Designing a nanobody against tick TRAF3

How can one binding surface satisfy both oily and charged neighbours? This site on TNF receptor-associated factor 3 (TRAF3), from ticks of the subfamily Rhipicephalinae, is mostly loops, with some helix. It mixes tryptophan, leucine and valine, which prefer to be buried, with arginine and glutamine, which need water or a polar partner. Our binder is a nanobody, a single antibody domain with three recognition loops, CDR1 to CDR3.

Target sequence, possibly only part of the protein: MPDRGGLRALHRLCDSVTGANWRLTRFEDELTVNQYACRVCHVIPSTTVVLPCSHILCEQCLTGCVVQNGGSICPLDAQPFCEDECQKLKLPAKTKHNLKAHCWNEADGCQFVGSVDAVLLHFDRECAFHALQCPRCEQRILRTDIAAHCFRVLPELLL

Starting nanobody: EVQLQESGGGLVQAGGSLRLSCAASGRTSSIYIMGWFRQAPGKEREFVAEIILSLGSTYYADSVKGRFTISRDNAKNTVYLQMNSLKPEDTAVYYCAALVDGEGLTEYWGQGTQVTVSS

The two are predicted to dock like this:
């Protein structure tokens, strides 16, 4: 693998999975992900647009490239281009669905890996490393500790 | 280093409007996305809206489409969230967030501003 930092470790998968839109996600197959990911917003879209300068955008970011005179400029290198000269690459739905991602609590020790849908379910319902906001004191407490914490945090004003 | 300061929260009647502001300071030239999240008591922080600063492209959560509008003033390094037709379900602490692309992707968060919508 190149070690120059040309590959990004973190991406967003927002256009196909509700709830994952902003979440910076580490995917196992970095080469595949980096071939499709938008260079501006870092989203892995269903359709990738390749500019004549070889930079890669999602369709949403492409619509923002139009300048005042109706032409288009690459936001990364300022090279002018025509939309007609762009190539579109589609990420097959099976391939996108089967991308493997690490749980968003990886930095806290979670080793779960799965499809983005599986990671979301694991993160929301099962992950022992996930913290929730206590409804009484607003502290973030591990899922596994929340019941004991809430029992101990009787209204502090009464103490 | 990026600091974010939210303002504009408050108490409003259902059906009313509020405009939130988030001013960015510090190394703002490296910010490429700014956005808004919200967190109601006992719930996870959820995405509301974002804007890509270089392009002006916007994205919205389904629950706010058509009611909320994110916009920017690049000269002031500020983004706004215009919230119309507010509902009690919109009650939350609203957080501004920024994504910075340096040696890697980094998130910065504001301290939050309370929005309360009474029925």
């Amino acid at each position: 693998m190149p070690d120059r930092g040309g590959l990004r470790a973190l991406h967003r998968l927002c256009d196909s999975v509700t709830g994952a839109n902003w979440r910076l996600t580490r995917f196992e197959d970095e080469l595949t992900v980096n071939q499709y990911a938008c260079r501006v917003c870092h989203v892995i879209p269903s359709t990738t647009v390749v500019l004549p300068c070889s930079h890669i955008l999602c369709e949403q970011c492409l619509t923002g490239c139009v300048v005042q005179n109706g032409g288009s400029i690459c936001p990364l290198d300022a090279q002018p281009f025509c939309e007609d000269e762009c190539q579109k690459l589609k990420l097959p739905a099976k391939t996108k669905h089967n991308l493997k991602a690490h749980c968003w609590n990886e930095a806290d020790g979670c080793q779960f890996v799965g499809s983005v849908d599986a990671v979301l379910l694991h993160f929301d319902r099962e992950c022992a490393f996930h913290a929730l906001q206590c409804p009484r004191c607003e502290q973030r407490i591990l899922r596994t500790d929340i019941a004991a914490h809430c029992f101990r945090v009787l209204p502090e004003l009464l103490l | 280093e990026v600091q974010l300061q939210e303002s504009g929260g408050g108490l409003v009647q259902a059906g009313g409007s509020l405009r939130l502001s988030c001013a960015a300071s510090g190394r703002t030239s490296s910010i490429y996305i700014m956005g808004w999240f919200r967190q109601a008591p006992g719930k996870e922080r959820e995405f509301v809206a974002e804007i890509i600063l270089s392009l002006g492209s916007t994205y919205y959560a389904d629950s706010v489409k058509g009611r909320f509008t994110i916009s920017r003033d690049n000269a002031k390094n500020t983004v706004y969230l215009q919230m119309n037709s507010l509902k009690p379900e919109d009650t939350a602490v609203y957080y501004c967030a920024a994504l910075v692309d340096g040696e890697g992707l980094t998130e910065y968060w504001g301290q939050g501003t309370q929005v309360t919508v009474s029925s």

Numbering runs sequentially along each chain and follows no antibody scheme. All structures here are computed, so read every effect on binding as a prediction, with no measurement behind it.

In the starting model, the binder's CDR1 touches target Trp22, Cys41 and His42. CDR2 stretches from target Arg12 and Trp22 to the helix bearing Gln60, Cys61 and Gly64, while CDR3 covers target Leu24 and reaches Arg8. Each variant is made from the best design so far and compared with it.

1. Is E50L predicted to be affinity-enhancing, affinity-reducing or affinity-neutral? Result: Strongly affinity-reducing, by prediction. The binder's Glu50, in CDR2, forms a salt bridge with target Arg12 and rests against target Trp22. With leucine there, the model finds no reliable way to dock the nanobody. Leucine could in principle cover a tryptophan, but it cannot answer a positive charge, so the missing salt bridge is the likely cause. Glu50 stays.

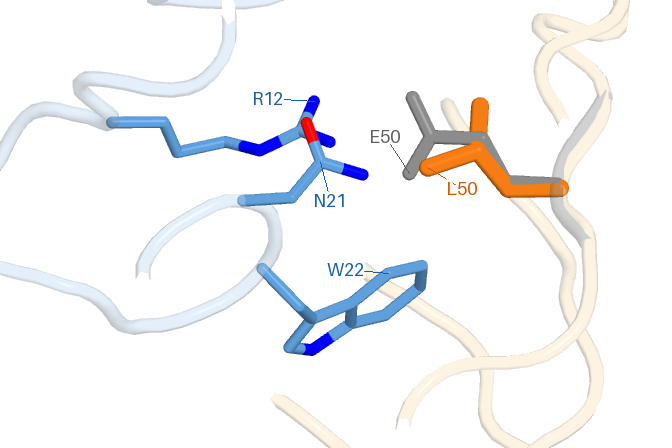
E50L overlaid on the earlier design's pose near target Arg12, Asn21 and Trp22, with the old side chain gray, the new one orange and target residues blue. In every panel, a dashed line is a polar contact in that particular model; the text goes by what most predictions agree on, which may be fewer bonds.

2. What does I33W do to the modelled interaction with the target? Result: It loosens the predicted interaction greatly. The binder's Ile33, in CDR1, fits against target Trp22 and Cys41, whereas the tryptophan variant has no dependable placement. Both side chains are hydrophobic, which points to size or shape: a broad, rigid double ring may not fit where isoleucine does. The swap is dropped.

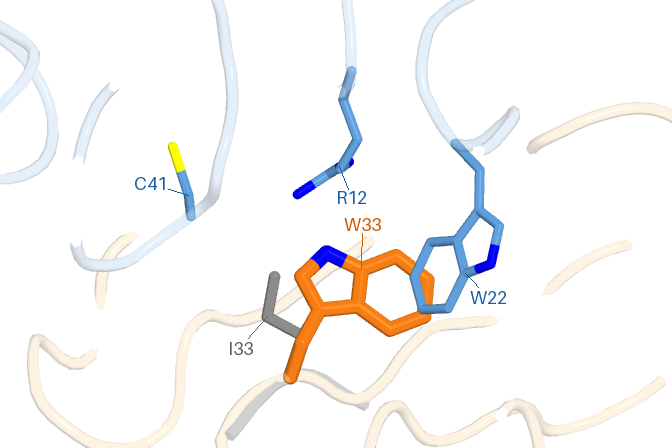
I33W overlaid on the earlier design's pose, beside target Arg12, Trp22 and Cys41.

3. Would E107K be expected to help or hurt the interaction? Result: Hurt, and badly, in the prediction. The binder's Glu107, in CDR3, lies against target Leu24, and with lysine the docking becomes uncertain. No salt bridge is lost, so the old contact does not explain much. One possibility is that a positive charge is unwelcome on a surface that already carries arginines. The starting design remains the best so far.

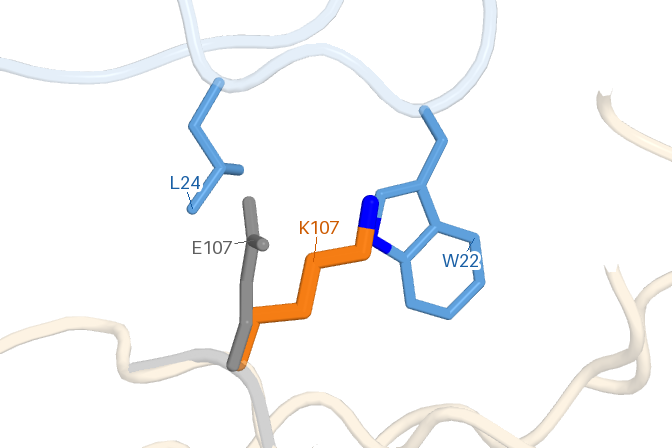
E107K overlaid on the earlier design's pose, beside target Trp22 and Leu24.

4. Which category fits S57V: predicted affinity up, down or unchanged? Result: Up, by a large computed margin. The binder's Ser57, in CDR2, makes a hydrogen bond to the backbone of target Gln60. Valine gives up that bond and nestles against the same residue. A surface hydrogen bond competes with water and may be worth little overall, so covering this part of the helix with a small hydrophobic side chain is plausibly the better trade. Val57 is carried forward.

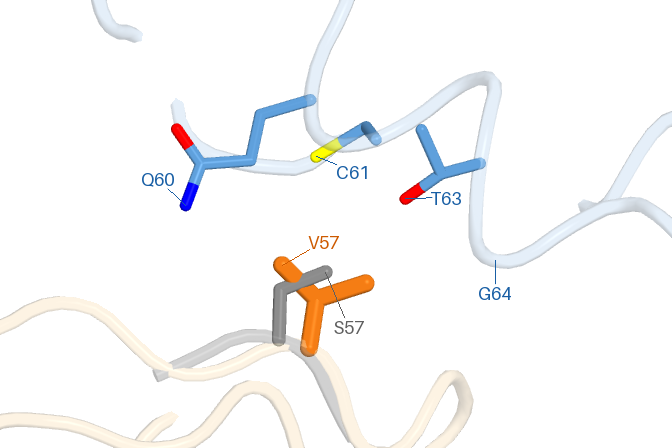
S57V beside target Gln60, Cys61, Thr63 and Gly64.

5. What does Y32L/V57T/E107I do to the computed interaction? Result: Predicted binding becomes much looser. Beforehand, the binder's Tyr32 in CDR1 touches and hydrogen-bonds to target His42, Val57 meets target Gln60, and Glu107 meets target Leu24. The variant cannot be placed with any certainty. It removes a ring and its hydroxyl at 32, restores some polarity at 57 and deletes a charge at 107, and we cannot tell which change matters. None is kept.

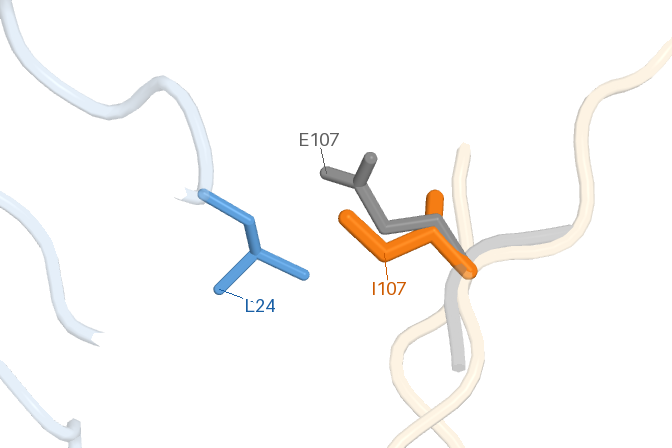
The E107I swap overlaid on the earlier design's pose, beside target Leu24.

6. Does the model expect L99Y to help or hurt? Result: Help, with a clear gain in predicted binding. In the best design so far, the binder's Leu99 in CDR3 sits against target Leu24, and tyrosine keeps that partner. Its ring may cover the leucine more fully, though no new contact appears to account for the gain. Tyr99 joins Val57 in the best design so far.

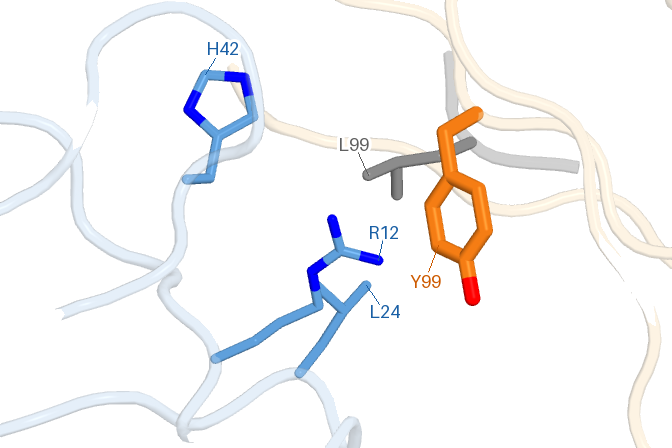
L99Y beside target Arg12, Leu24 and His42.

7. Should Y59F/D101S/L105K be classed as enhancing, reducing or neutral for predicted affinity? Result: Reducing, and heavily so in the model. In CDR2, the binder's Phe59 preserves the contacts that Tyr59 now makes with target Trp22, Cys41 and Gln60. In CDR3, however, Ser101 loses aspartate's salt bridge to target Arg8, and Lys105 abandons leucine's hold on target Leu24 and His42. The nanobody shifts, and its Glu107 also leaves Leu24. The CDR3 swaps are the natural suspects, but this variant cannot separate their effects. All three are discarded.

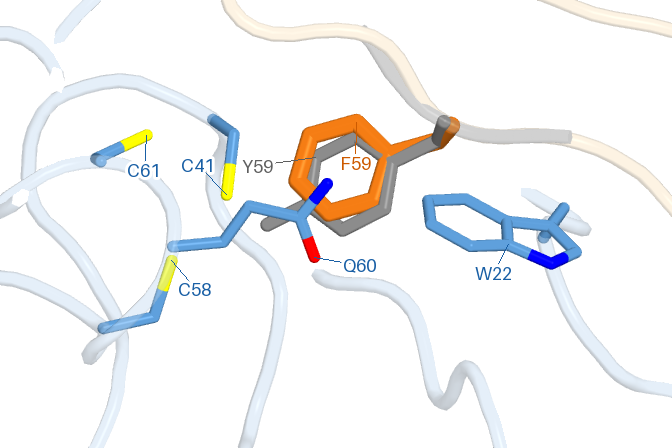
The Y59F swap beside target Trp22, Cys41, Cys58, Gln60 and Cys61.

8. How does Y32Q/V57H/E103Y affect the modelled interaction? Result: It is predicted to loosen it severely. The swaps replace the binder's Tyr32, hydrogen-bonded to target His42; Val57, lying along target Gln60 and Cys61; and Glu103, a CDR3 residue with no lasting target contact. No trustworthy docking emerges. Histidine may be too large or polar for valine's place on the helix, but the other swaps could equally be responsible. The best design so far is unchanged.

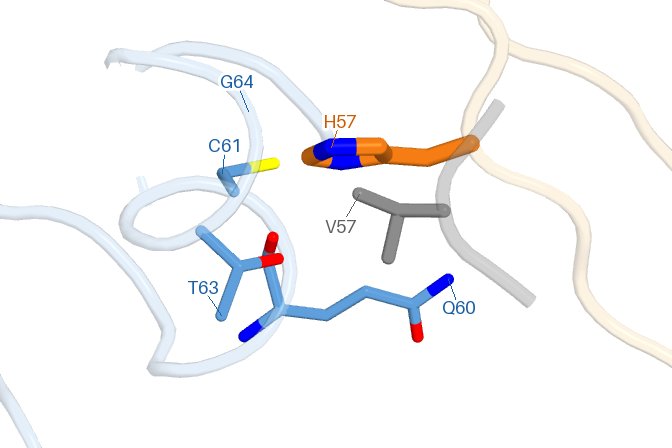
The V57H swap beside target Gln60, Cys61, Thr63 and Gly64.

9. Is T106Y likely to help or hurt, according to the model? Result: Hurt; predicted binding falls a long way. The binder's Thr106, in CDR3, has no regular partner, and tyrosine does reach target Leu24. But the whole nanobody moves. Its Glu107 leaves Leu24 and its framework Phe37 leaves target Trp22, while Tyr32 and Ile52 pick up target Val40, and framework Glu44 moves from near target Asp124 to Phe123. The added ring seems to win its contact at the expense of a better overall fit. Thr106 stays.

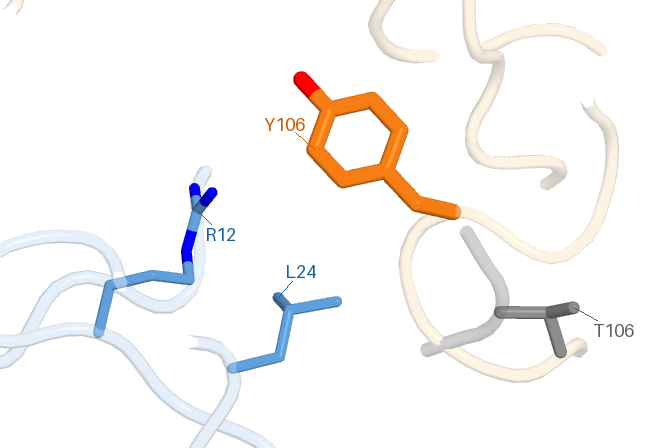
T106Y beside target Arg12 and Leu24.

10. Does E107W raise predicted affinity, lower it or leave it alone? Result: It lowers it sharply, in the computation. Tryptophan touches target Leu24 just as the binder's Glu107 does, so the differences lie elsewhere. The binder's Ile33 loses target Cys41 and Phe37 loses target Trp22, while Tyr99 gains target His42 and Glu44 again trades the vicinity of target Asp124 for Phe123. The bulky ring may disturb the packing around it without adding a polar bond in return. The swap is not kept.

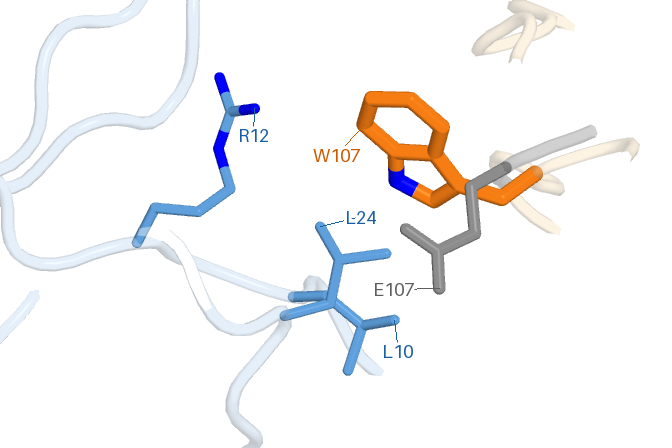
E107W beside target Leu10, Arg12 and Leu24.

11. What becomes of the computed interaction with I33K/Y59M/L105N? Result: It is expected to be far looser. The binder's Ile33 covers target Cys41, Tyr59 spans target Trp22, Cys41 and Gln60, and Leu105 covers target Leu24 and His42. After the swaps, the model settles on no convincing arrangement. Bringing in a charge, a flexible chain and an amide plausibly erodes this hydrophobic packing, although no single swap can be blamed. The set is dropped.

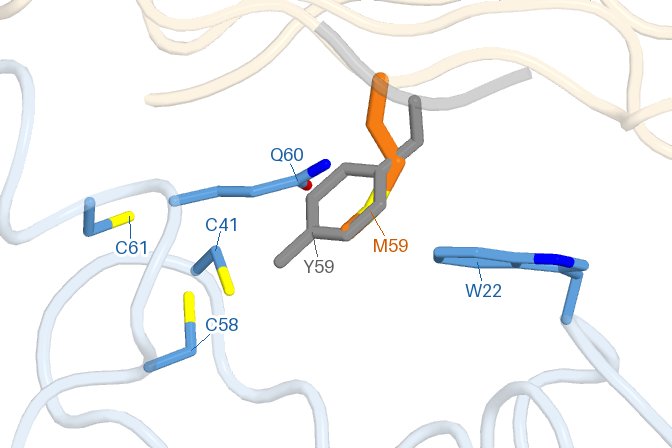
The Y59M swap overlaid on the earlier design's pose, beside target Trp22, Cys41, Cys58, Gln60 and Cys61.

12. Would Y32I/Y99L/E107Y help or hurt predicted binding? Result: Help, and by a large amount in the model. The binder's Tyr107 keeps the contact with target Leu24 and adds hydrogen bonds to target Arg12 and the backbone of target Trp22. Position 99 returns to leucine, still against Leu24. Ile32 gives up tyrosine's hydrogen bond and only grazes target Val40 and His42, and the binder's Tyr59 loses target Cys41. Tyrosine's pairing of a ring with a hydroxyl, which lysine and tryptophan both lack, is an appealing explanation at 107, but the credit belongs to the set. All three swaps are carried forward alongside Val57.

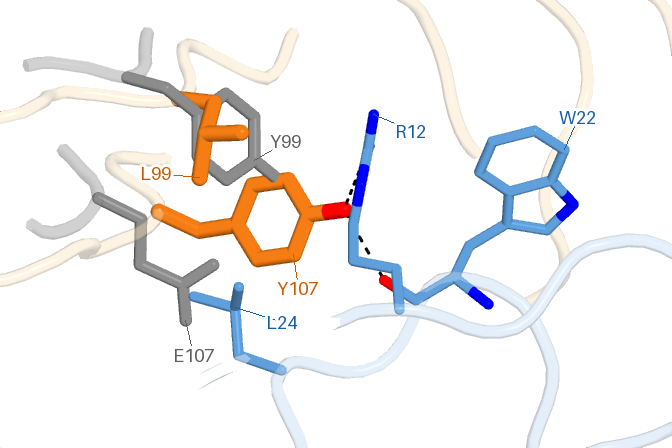
The E107Y and Y99L swaps beside target Arg12, Trp22 and Leu24.

13. In the model, is L55F affinity-enhancing, affinity-reducing or affinity-neutral? Result: Essentially affinity-neutral, as predicted. The binder's Leu55, in CDR2, lies among target Val40, Cys61, Gly64 and Pro75. Phenylalanine meets the same residues, and the binder's Ile52 gains Val40. This nonpolar patch apparently has room for a ring but offers no reward for it. Leu55 stays.

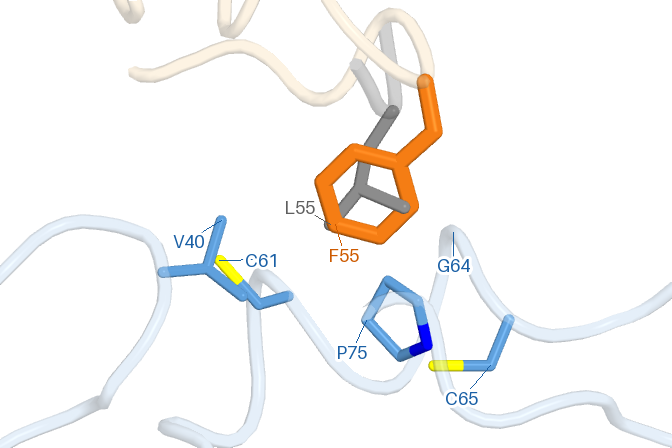
L55F beside target Val40, Cys61, Gly64, Cys65 and Pro75.

14. What does L105D do to the predicted interaction? Result: It loosens the modelled interaction greatly. The binder's Leu105 is tucked against target Leu10, Leu24 and His42. Aspartate exchanges all of that for a salt bridge with target Arg8, and the binder's Val57 also loses target Cys61. Arg8 already has a partner in the binder's Asp101, so another probably does little to repay the lost hydrophobic cover. The earlier variants carrying lysine or asparagine at 105 are consistent with this reading. Leu105 stays.

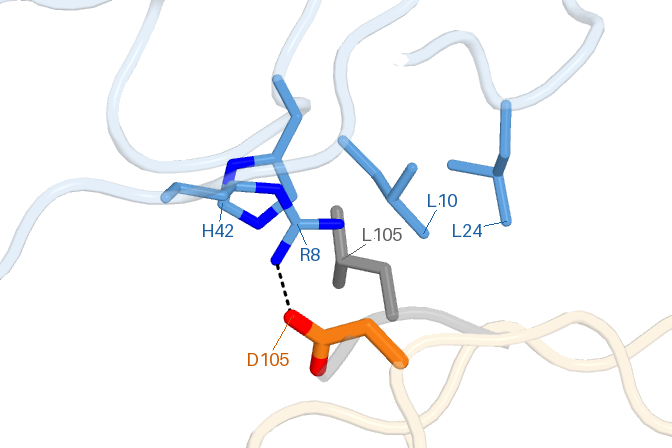
L105D beside target Arg8, Leu10, Leu24 and His42.

15. Should we expect L99I to help or hurt? Result: Neither, really; predicted binding is about the same. The binder's Leu99 touches target Leu24, whereas isoleucine, which branches closer to the backbone, leans on target Arg12. The binder's Tyr59 also regains target Cys41. Arginine has a hydrocarbon stem, so this may simply be one nonpolar contact traded for a similar one. Leu99 is retained.

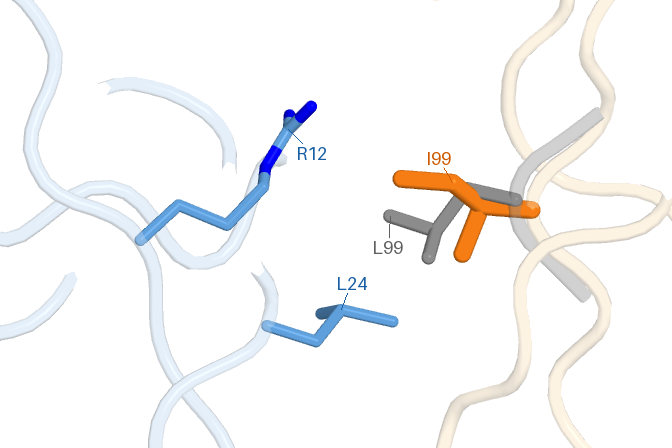
L99I beside target Arg12 and Leu24.

16. Where does G104K fall: enhancing, reducing or neutral for computed affinity? Result: Neutral, or close to it, in the prediction. Neither the binder's Gly104, in CDR3, nor its lysine replacement keeps any consistent contact with the target. The new side chain probably stays in water, where a charge costs little and earns little. Gly104 remains.

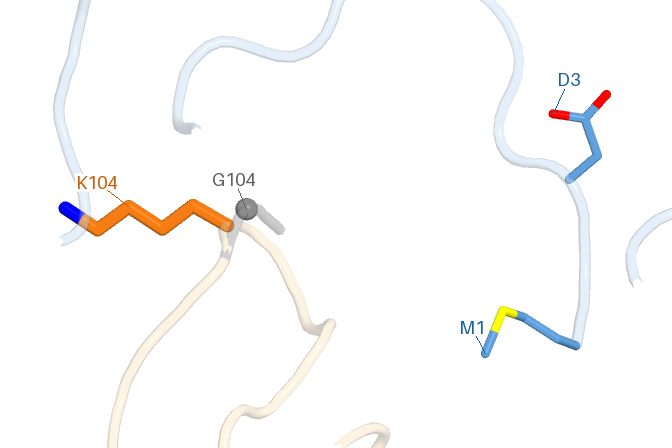
G104K with target Met1 and Asp3.

17. What effect does I52L have on the modelled interaction? Result: Nothing notable; the predicted interaction holds. The binder's Ile52, in CDR2, rests on target Cys41, and leucine reaches both Cys41 and Val40. The two side chains match in size and greasiness, and the extra contact seems too minor to matter. Ile52 is kept.

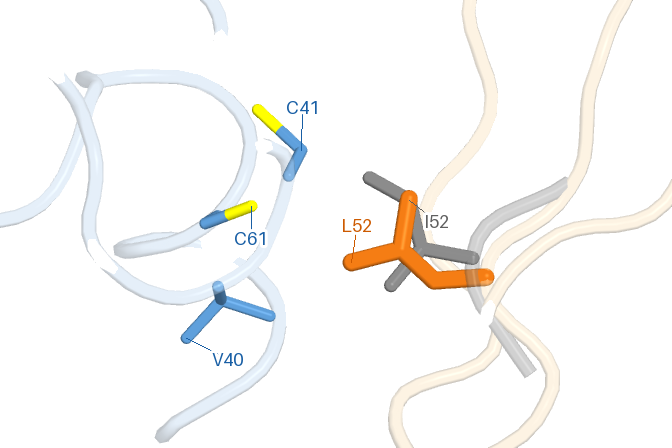
I52L beside target Val40, Cys41 and Cys61.

18. Is L99N predicted to help or hurt? Result: Hurt, with a clear drop in computed binding. Asparagine loses the contact between the binder's Leu99 and target Leu24 and finds no replacement. The nanobody slides: its Ile33 leaves target Cys41, and Phe37 and Glu50 stop touching target Trp22. New contacts from binder Glu44, Leu55 and Tyr59 to target Phe123, Cys65 and Cys41, respectively, do not compensate. Since leucine, isoleucine and tyrosine all serve at 99, the position appears to need a substantial nonpolar surface, which a small amide lacks. The swap is dropped.

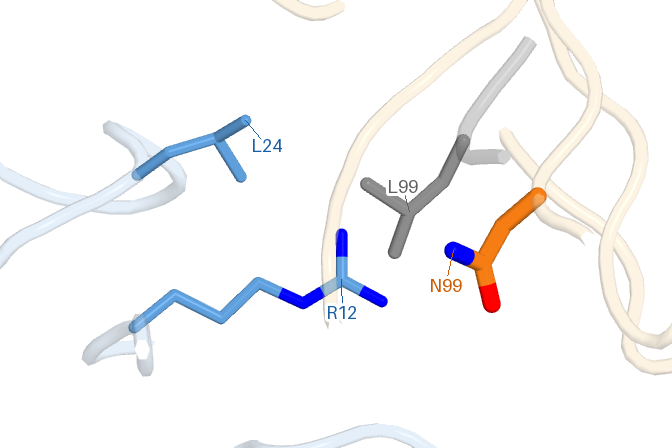
L99N beside target Arg12 and Leu24.

The overall best design is variant 12, which differs from the start by Y32I/S57V/E107Y. It is predicted to bind far better than the starting nanobody, and its interface is modelled with confidence.

Final nanobody: EVQLQESGGGLVQAGGSLRLSCAASGRTSSIIIMGWFRQAPGKEREFVAEIILSLGVTYYADSVKGRFTISRDNAKNTVYLQMNSLKPEDTAVYYCAALVDGEGLTYYWGQGTQVTVSS

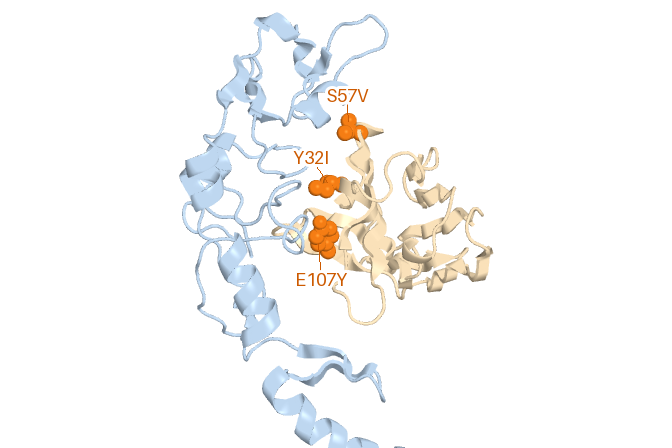
The whole final complex, with the target pale blue, the binder pale orange and the side chains that differ from the start as orange spheres.

So what does this target want? The predictions favor hydrophobic cover with well-placed polar partners. Target Trp22 is enclosed by the binder's Phe37, Phe47, Glu50 and Tyr59, and target Leu24 by Leu99, Leu105 and Tyr107. Position 99 suits leucine, isoleucine or tyrosine, and 105 does best as leucine among the residues tried. Toward target Cys41 and the neighbouring helix, the models favor isoleucine at 33, isoleucine or leucine at 52, leucine or phenylalanine at 55, and valine at 57.

For the target's arginines, they favor keeping the binder's Glu50 opposite Arg12. The best design also pairs its Asp101 with Arg8 and Glu44 with Arg23, although neither is tested alone and Glu44 sits near the like-charged target Asp124. Tyrosine at 107, adopted together with Ile32 and Leu99, offers both packing and hydrogen bonds.

The predictions argue against removing the acid at 50, putting tryptophan at 33 or 107, lysine at 107 or tyrosine at 106, and replacing the leucines at 99 or 105 with small polar or charged side chains. In these models, a new contact is worth having only if it does not cost better ones.